The surface this binder covers on MsrA, a bacterial peptide methionine sulfoxide reductase, combines a cluster of aromatic side chains, a glycine-rich loop and a couple of acidic residues. The binder is a 77-residue minibinder, and each round compares a variant with the parent sequence, the best design so far. All structures and binding effects here are computed predictions, with nothing measured in a laboratory.

Target sequence: MKEIYLAGGCFWGLEKYLSGIPGVLETQAGYANGRSLNPTYEEVCHENTGHAETVRVRYDPERLSLKRLLELYFMAIDPTSMNRQGGDRGSQYRTGIYATDPKDLEEARRFIEQRGPEFQRPIAVEVLPLKNYAPAEAYHQKYLDKNPGGYCHISPDKFRLAREG

Starting binder: QRFRFTAEERELLREFRRLLAERGIRIYPQRLARDANFRLYVALQDPEFRASVSEATLERLRRLHERVNRRFAAEFQ

Backbone model:
């Protein structure tokens, strides 16, 4: 089982999207790479803590490669947008790939580099070591499963792409 | 097609916003429709919130939360 941390706008929609990918075993919404260790949702939203809303993804590498996971992740986000996804603006909505394994960071950086020519603007997805991570409050976990009428920044059509793997 | 609150529902949401503000929770106007489902979901589970409002208000808020969920549920099947 392997683990990677993906930021791409509101973690409600991103968690729902990533959890539907065949080979993804677990997801958890949380806060990554900020200036404090255990922020609350209100602090992240209103106090410029520097955290990104992030989904911890645990996946089976025999069923889903990191490259394929990142391909599907790129389909769900705007990879060239700075600090904004959909209608959400702020540094907490920035895009990023965070990992503890240097091999995964190197693979992610290579993935970004190879994708550059596909876009008319520079790719804004950061690739950084995971410096800190805190799980979000329990009511954020699997939010769109619990609240199907809830806000989602990802279009419904993209969820079919995730399910098809 | 955008989800729209009725006039009665908007008035209930104004009351709900005041109750949340008393507890230090702000809903910005531009995020009202986005955040209402989340804030209703959290408040209706919170024993302290439930004890602070009448049963009639709780029932109205519960019905509003159900309406929002029912309206959009099919989009994520």
């Amino acid at each position: 089982m392997k683990e990677i941390y993906l930021a791409g706008g509101c973690f409600w929609g991103l968690e729902k999207y990533l959890s539907g990918i065949p080979g993804v075993l677990e997801t958890q919404a949380g806060y990554a790479n900020g200036r404090s260790l255990n922020p609350t949702y209100e602090e992240v939203c209103h106090e410029n803590t520097g955290h990104a809303e992030t989904v911890r993804v645990r996946y089976d590498p025999e069923r889903l490669s990191l490259k394929r996971l990142l391909e599907l992740y790129f389909m769900a986000i705007d990879p060239t947008s700075m600090n904004r996804q959909g209608g959400d603006r702020g540094s907490q909505y920035r895009t990023g790939i965070y990992a503890t394994d240097p091999k995964d960071l190197e693979e992610a950086r290579r993935f970004i580099e190879q994708r550059g020519p596909e876009f008319q603007r520079p790719i804004a997805v950061e690739v950084l070591p995971l410096k800190n991570y805190a799980p979000a409050e329990a009511y954020h976990q699997k939010y769109l499963d619990k609240n199907p009428g809830g806000y989602c920044h990802i279009s419904p059509d993209k969820f079919r792409l995730a399910r098809e793997g | 097609q955008r989800f729209r609150f009725t006039a009665e529902e908007r008035e209930l949401l104004r009351e709900f916003r005041r109750l949340l503000a008393e507890r230090g929770i702000r809903i910005y106007p531009q995020r009202l429709a986005r955040d209402a489902n989340f804030r209703l979901y959290v408040a209706l589970q919170d024993p302290e919130f439930r004890a602070s409002v009448s049963e009639a208000t709780l029932e109205r808020l519960r019905r509003l939360h159900e309406r929002v969920n029912r309206r959009f549920a099919a989009e994520f099947q």

The binder's second helix sets F38 and Y41 against the aromatic cluster, while its R34 and R39 form salt bridges with target D88 and E42. Its fourth helix follows the target loop from N147 to C152. Both proteins have a Y41, so I always say whose is meant.

Round 1 makes the change N37F, and the model expects binding to fall sharply. The asparagine rests against target G150, whereas the variant cannot be placed reliably. A phenyl ring may be too bulky this close to the loop's backbone.

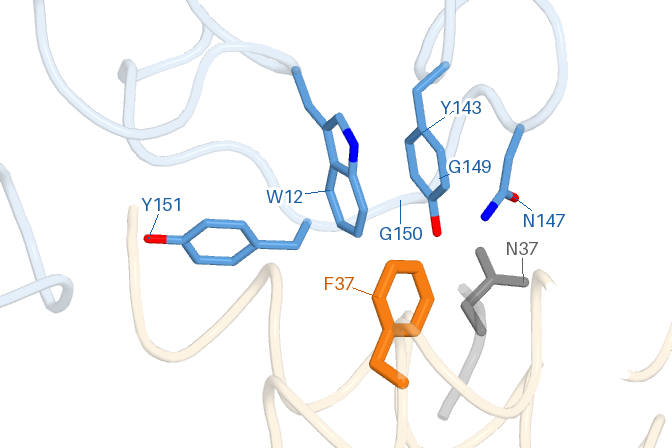
N37F near target N147, G149 and G150, with the old side chain gray, the new one orange and target residues blue. These views use one predicted model apiece and draw its polar contacts as dashes; a bond that most other predictions lack is treated as absent in the text.

Round 2 sets F38L with N69W against the parent sequence: predicted binding is far weaker. F38 nestles among target W12, Y41, Y139, H140 and Y143, and N69 hydrogen-bonds to the backbone of target G149. No dependable complex emerges, and either lost aromatic packing or crowding at the loop could be responsible.

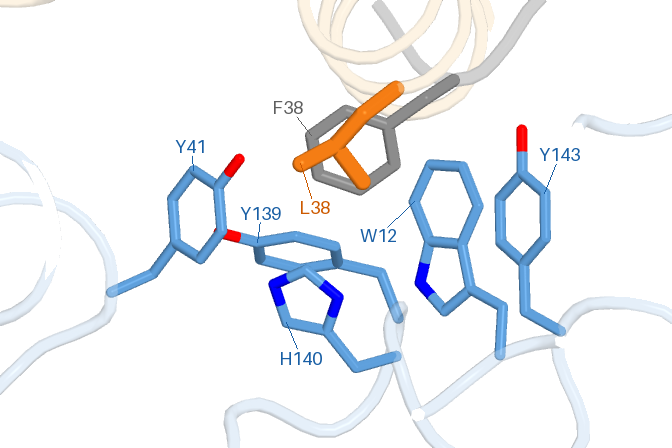
F38L among target W12, Y41, Y139, H140 and Y143.

Given N69L and A73F in round 3, the model expects greatly diminished binding. Both original residues touch target P148. Leucine cannot make the asparagine's hydrogen bond, and phenylalanine needs much more room than alanine, but without a trustworthy structure both explanations are guesses.

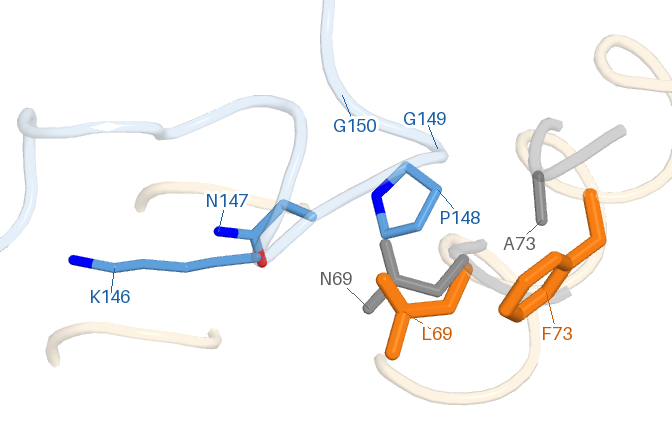
N69L and A73F overlaid on the parent complex near target N147, P148 and G149.

Round 4 tests F76I, which is predicted to bind about as strongly as the parent sequence. The side chain trades target C152 for P156, and binder F38 and N69 each lose a hydrogen bond. Another hydrophobic residue seems tolerable here, but the change is not kept.

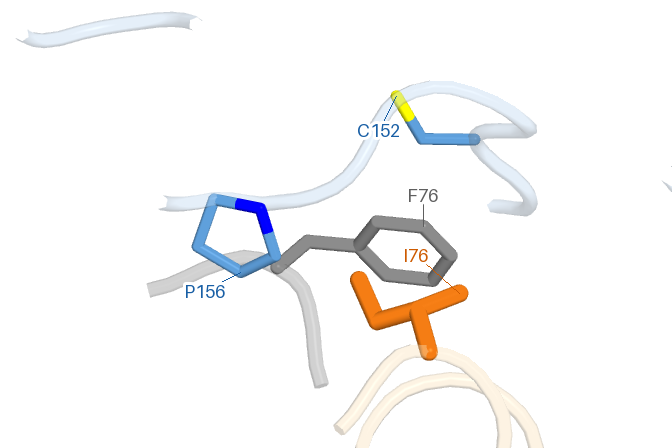
F76I near target C152 and P156, with the old binder overlaid on the new pose.

Round 5 brings R39Y and Y41H to the binder. Predicted outcome: a large loss of affinity. The changes remove the arginine paired with target E42 and the tyrosine lying across target Y139, Y143, K146 and N147. The variant's placement is uncertain, though histidine plausibly covers too little of that patch.

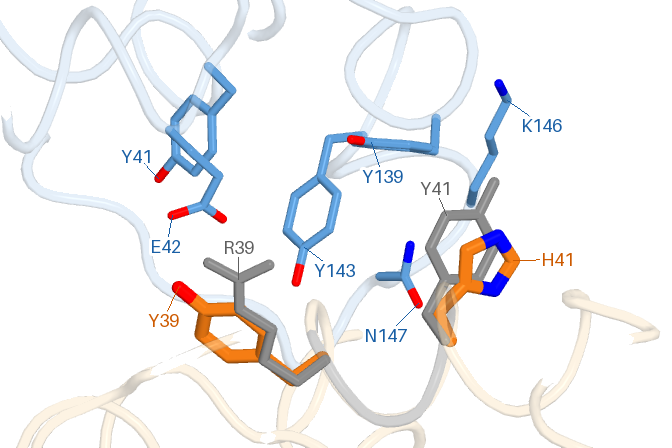
Binder R39Y and Y41H overlaid on the parent complex near target E42, Y139 and Y143.

For E75R in round 6, modelled binding strength grows substantially. The glutamate only grazes target P156, while arginine hydrogen-bonds to the backbone of target P148 and G150. Exposed carbonyls need donors, which arginine has and glutamate lacks, so this probably explains the gain. Binder Y41 and N69 also gain hydrogen bonds and F76 reaches target K16, although F38 loses its backbone bond. This variant becomes the parent sequence.

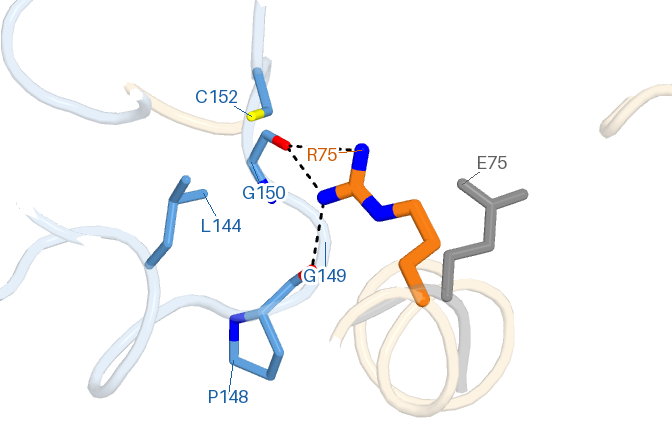
E75R beside target P148, G149 and G150.

For F76E in round 7, the model expects binding to drop steeply. F76 now lies against target K16, L144, C152 and F159. The variant has no convincing bound arrangement, perhaps because a carboxylate is costly to bury on this mostly greasy patch.

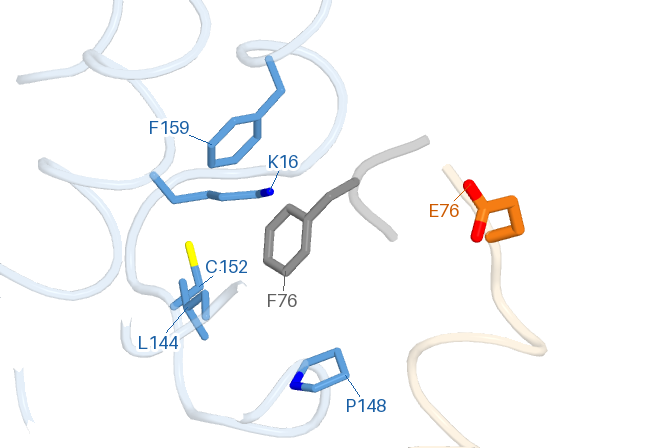
F76E overlaid on the parent complex near target K16, L144, C152 and F159.

Round 8 compares N37Y plus F76I with the parent sequence: the variant is predicted to bind far more weakly. N37 had been bonding to the backbone of target G149, and the new contacts are unresolved. The first round makes the ring at 37 a suspect, but isoleucine may also cost more now that F76 has more neighbours.

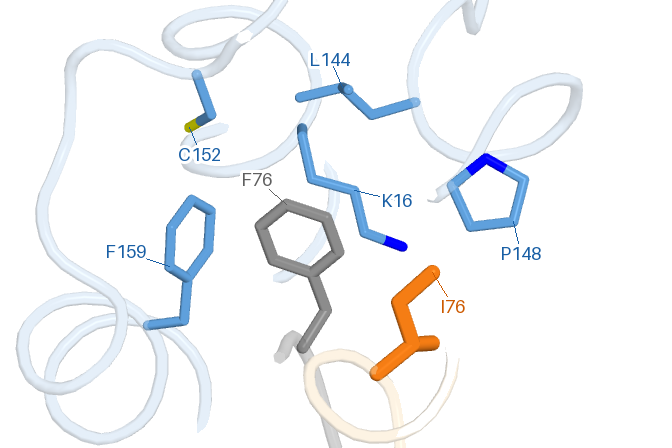
F76I overlaid on the parent complex near target L144, C152 and F159.

Given D35H and N37Q in round 9, the model expects diminished binding. Position 35 has no lasting target contact either way. Glutamine moves the backbone hydrogen bond from target G149 to G150, while binder Y41 and N69 lose their existing bonds and N69 finds another. The longer side chain may nudge the loop out of register.

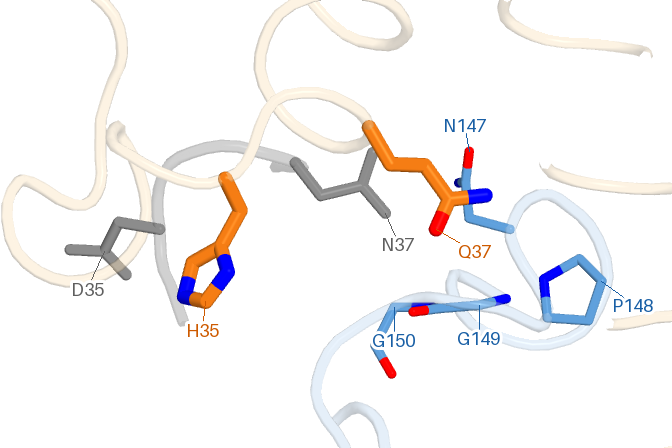
N37Q and D35H with target N147, P148, G149 and G150.

Round 10 assesses F38H, which is computed to bind less strongly than the parent sequence. Histidine keeps target W12 and Y143, even hydrogen-bonding to the latter, but lets go of target Y41, Y139 and H140. A polar bond apparently cannot replace the larger ring's packing.

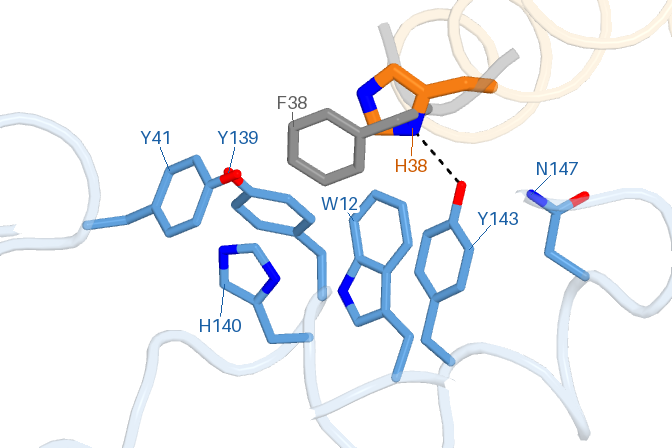
F38H among target W12, Y41, Y139, H140 and Y143.

Round 11 pairs R31S with N69Y, and the prediction is a large loss of affinity. Serine bonds to target D88, improving on the arginine's glancing contacts, but binder R34 loses its salt bridge there. Tyrosine lies on target P148 and G149 without the asparagine's bond to target N147. Either trade could be the costly one.

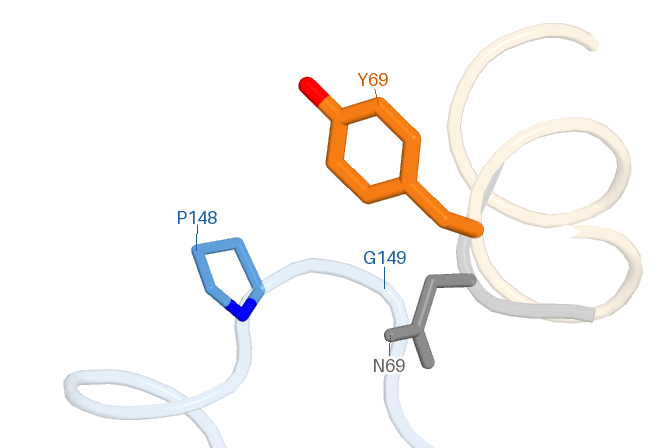
N69Y near target P148 and G149, with the old binder overlaid on the new pose.

With R34W and R39E in round 12, predicted binding strength shrinks drastically. The salt bridges to target D88 and E42 both lose their arginine, and no credible complex remains. A bulky indole at 34 or repulsion between the new glutamate and target E42 could add to the damage.

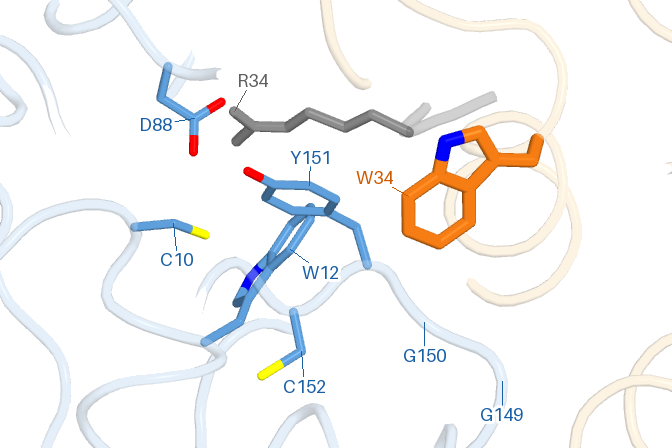
R34W overlaid on the parent complex near target W12, D88 and Y151.

For N37T in round 13, the model expects binding to fall a long way. Threonine gives up the bond to target G149 and merely brushes target Y143. Binder Y41, H65 and N69 lose hydrogen bonds too, suggesting that the asparagine helps align a wider network.

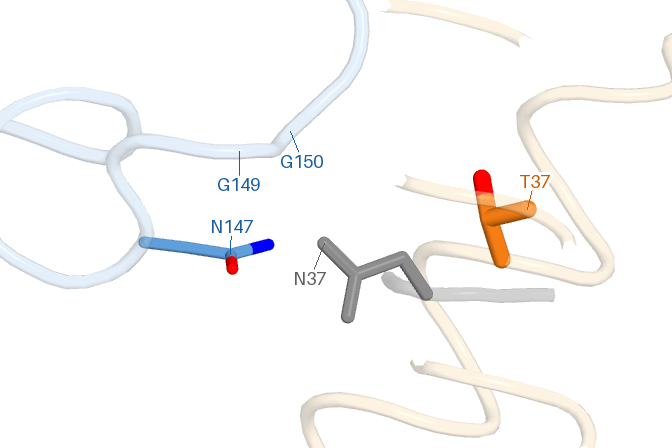
N37T near target N147, G149 and G150.

Round 14 weighs R39G with V68Q against the parent sequence: predicted binding is tighter. Glycine abandons the salt bridge to target E42, and glutamine loses valine's faint touch on target G149. Neither new residue holds a target contact, so the contacts do not explain the gain. Both changes join the parent sequence.

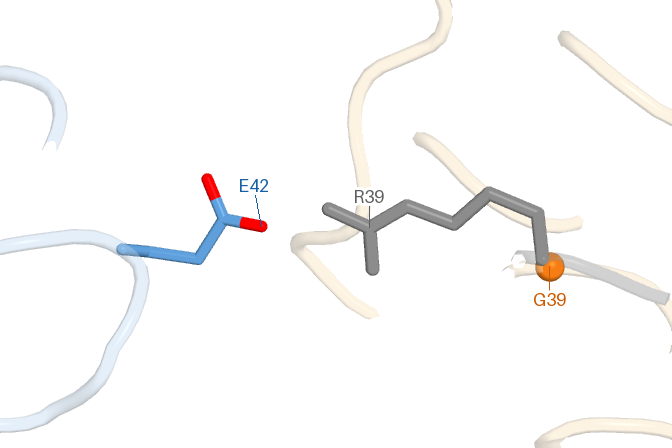
R39G beside target E42.

Given H65Y in round 15, the model expects much poorer binding. Tyrosine keeps histidine's hydrogen bond to target N147 and adds packing. However, binder N37 loses the bond it now makes to that residue, and binder Y41 loses its bond to target Y139 and its contact with target K146. The bigger ring may displace its neighbours.

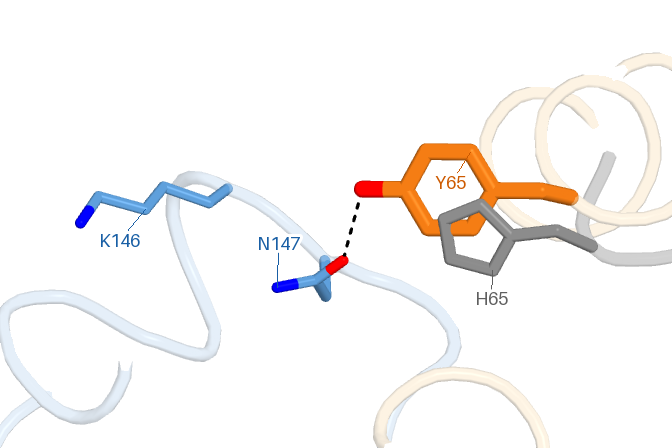
H65Y beside target K146 and N147.

Round 16 tests binder Y41H with N69D, a variant predicted to bind far less strongly than the parent sequence. Histidine lacks the tyrosine's reach toward the backbone of target Y139, and aspartate replaces the amide bonded to target N147 with a charge. With no reliable structure, neither change can be singled out.

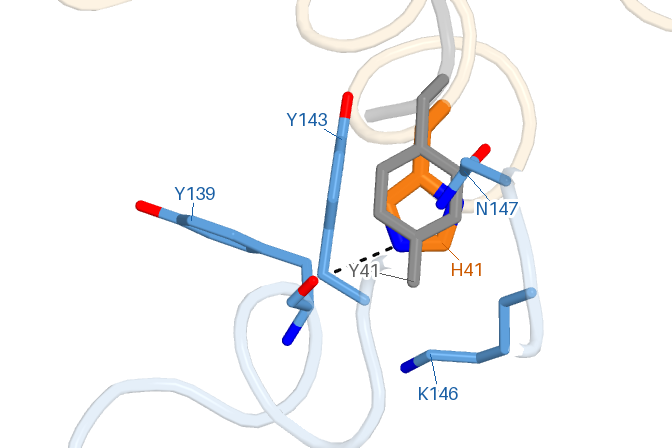
Binder Y41H near target Y139, Y143, K146 and N147.

Round 17 brings G24K. Predicted outcome: a large loss of affinity. Glycine hardly reaches target E42, and lysine makes no stable contact. Binder R26 engages target E42 and H46, while binder N37 and Y41 lose hydrogen bonds. The effect looks indirect, perhaps through a binder loop shape that needs glycine.

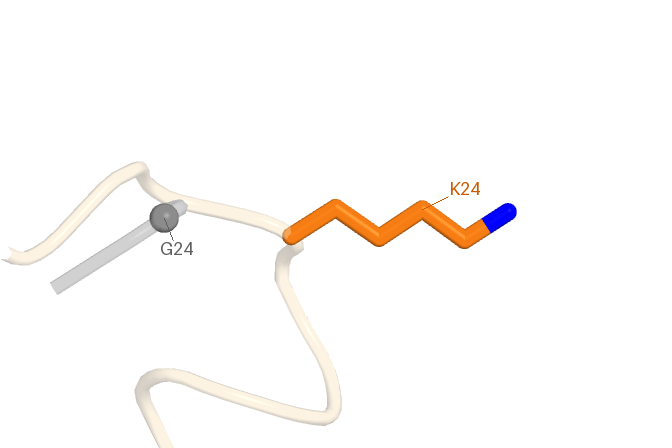
G24K, with the old binder overlaid on the new pose and no target residue close enough to draw.

The best design overall is the round 14 variant, carrying R39G, V68Q and E75R, and it is predicted to bind far better than the start.

Final binder: QRFRFTAEERELLREFRRLLAERGIRIYPQRLARDANFGLYVALQDPEFRASVSEATLERLRRLHERQNRRFAARFQ

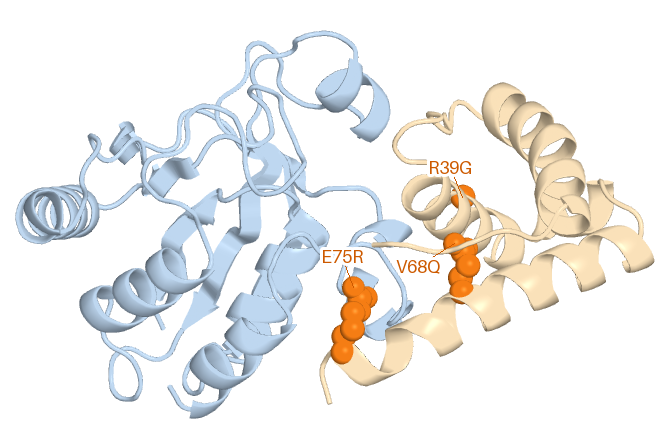
The final complex, with the target pale blue, the binder pale orange and side chains that differ from the start as orange spheres.

The predictions favor a binder that meets this target's rings with rings of its own: phenylalanine at 38 against target W12, Y139, H140 and Y143, and tyrosine at 41, whose replacement appears only alongside other changes. Position 76 suits a hydrophobic side chain near target L144 and F159. Arginine at 34 retains the salt bridge to target D88, whereas the best design does without the one to target E42.

Along the target's glycine-rich loop, the predictions favor hydrogen bonders of the proper length: asparagine at 37 and 69 and histidine at 65 around target N147, plus arginine at 75 reaching the backbone. The evidence for 69 comes only from paired changes. They disfavor extra bulk against that loop, a shorter branched residue at 37, a smaller polar ring at 38, an acid at 76 and lysine in place of glycine at 24.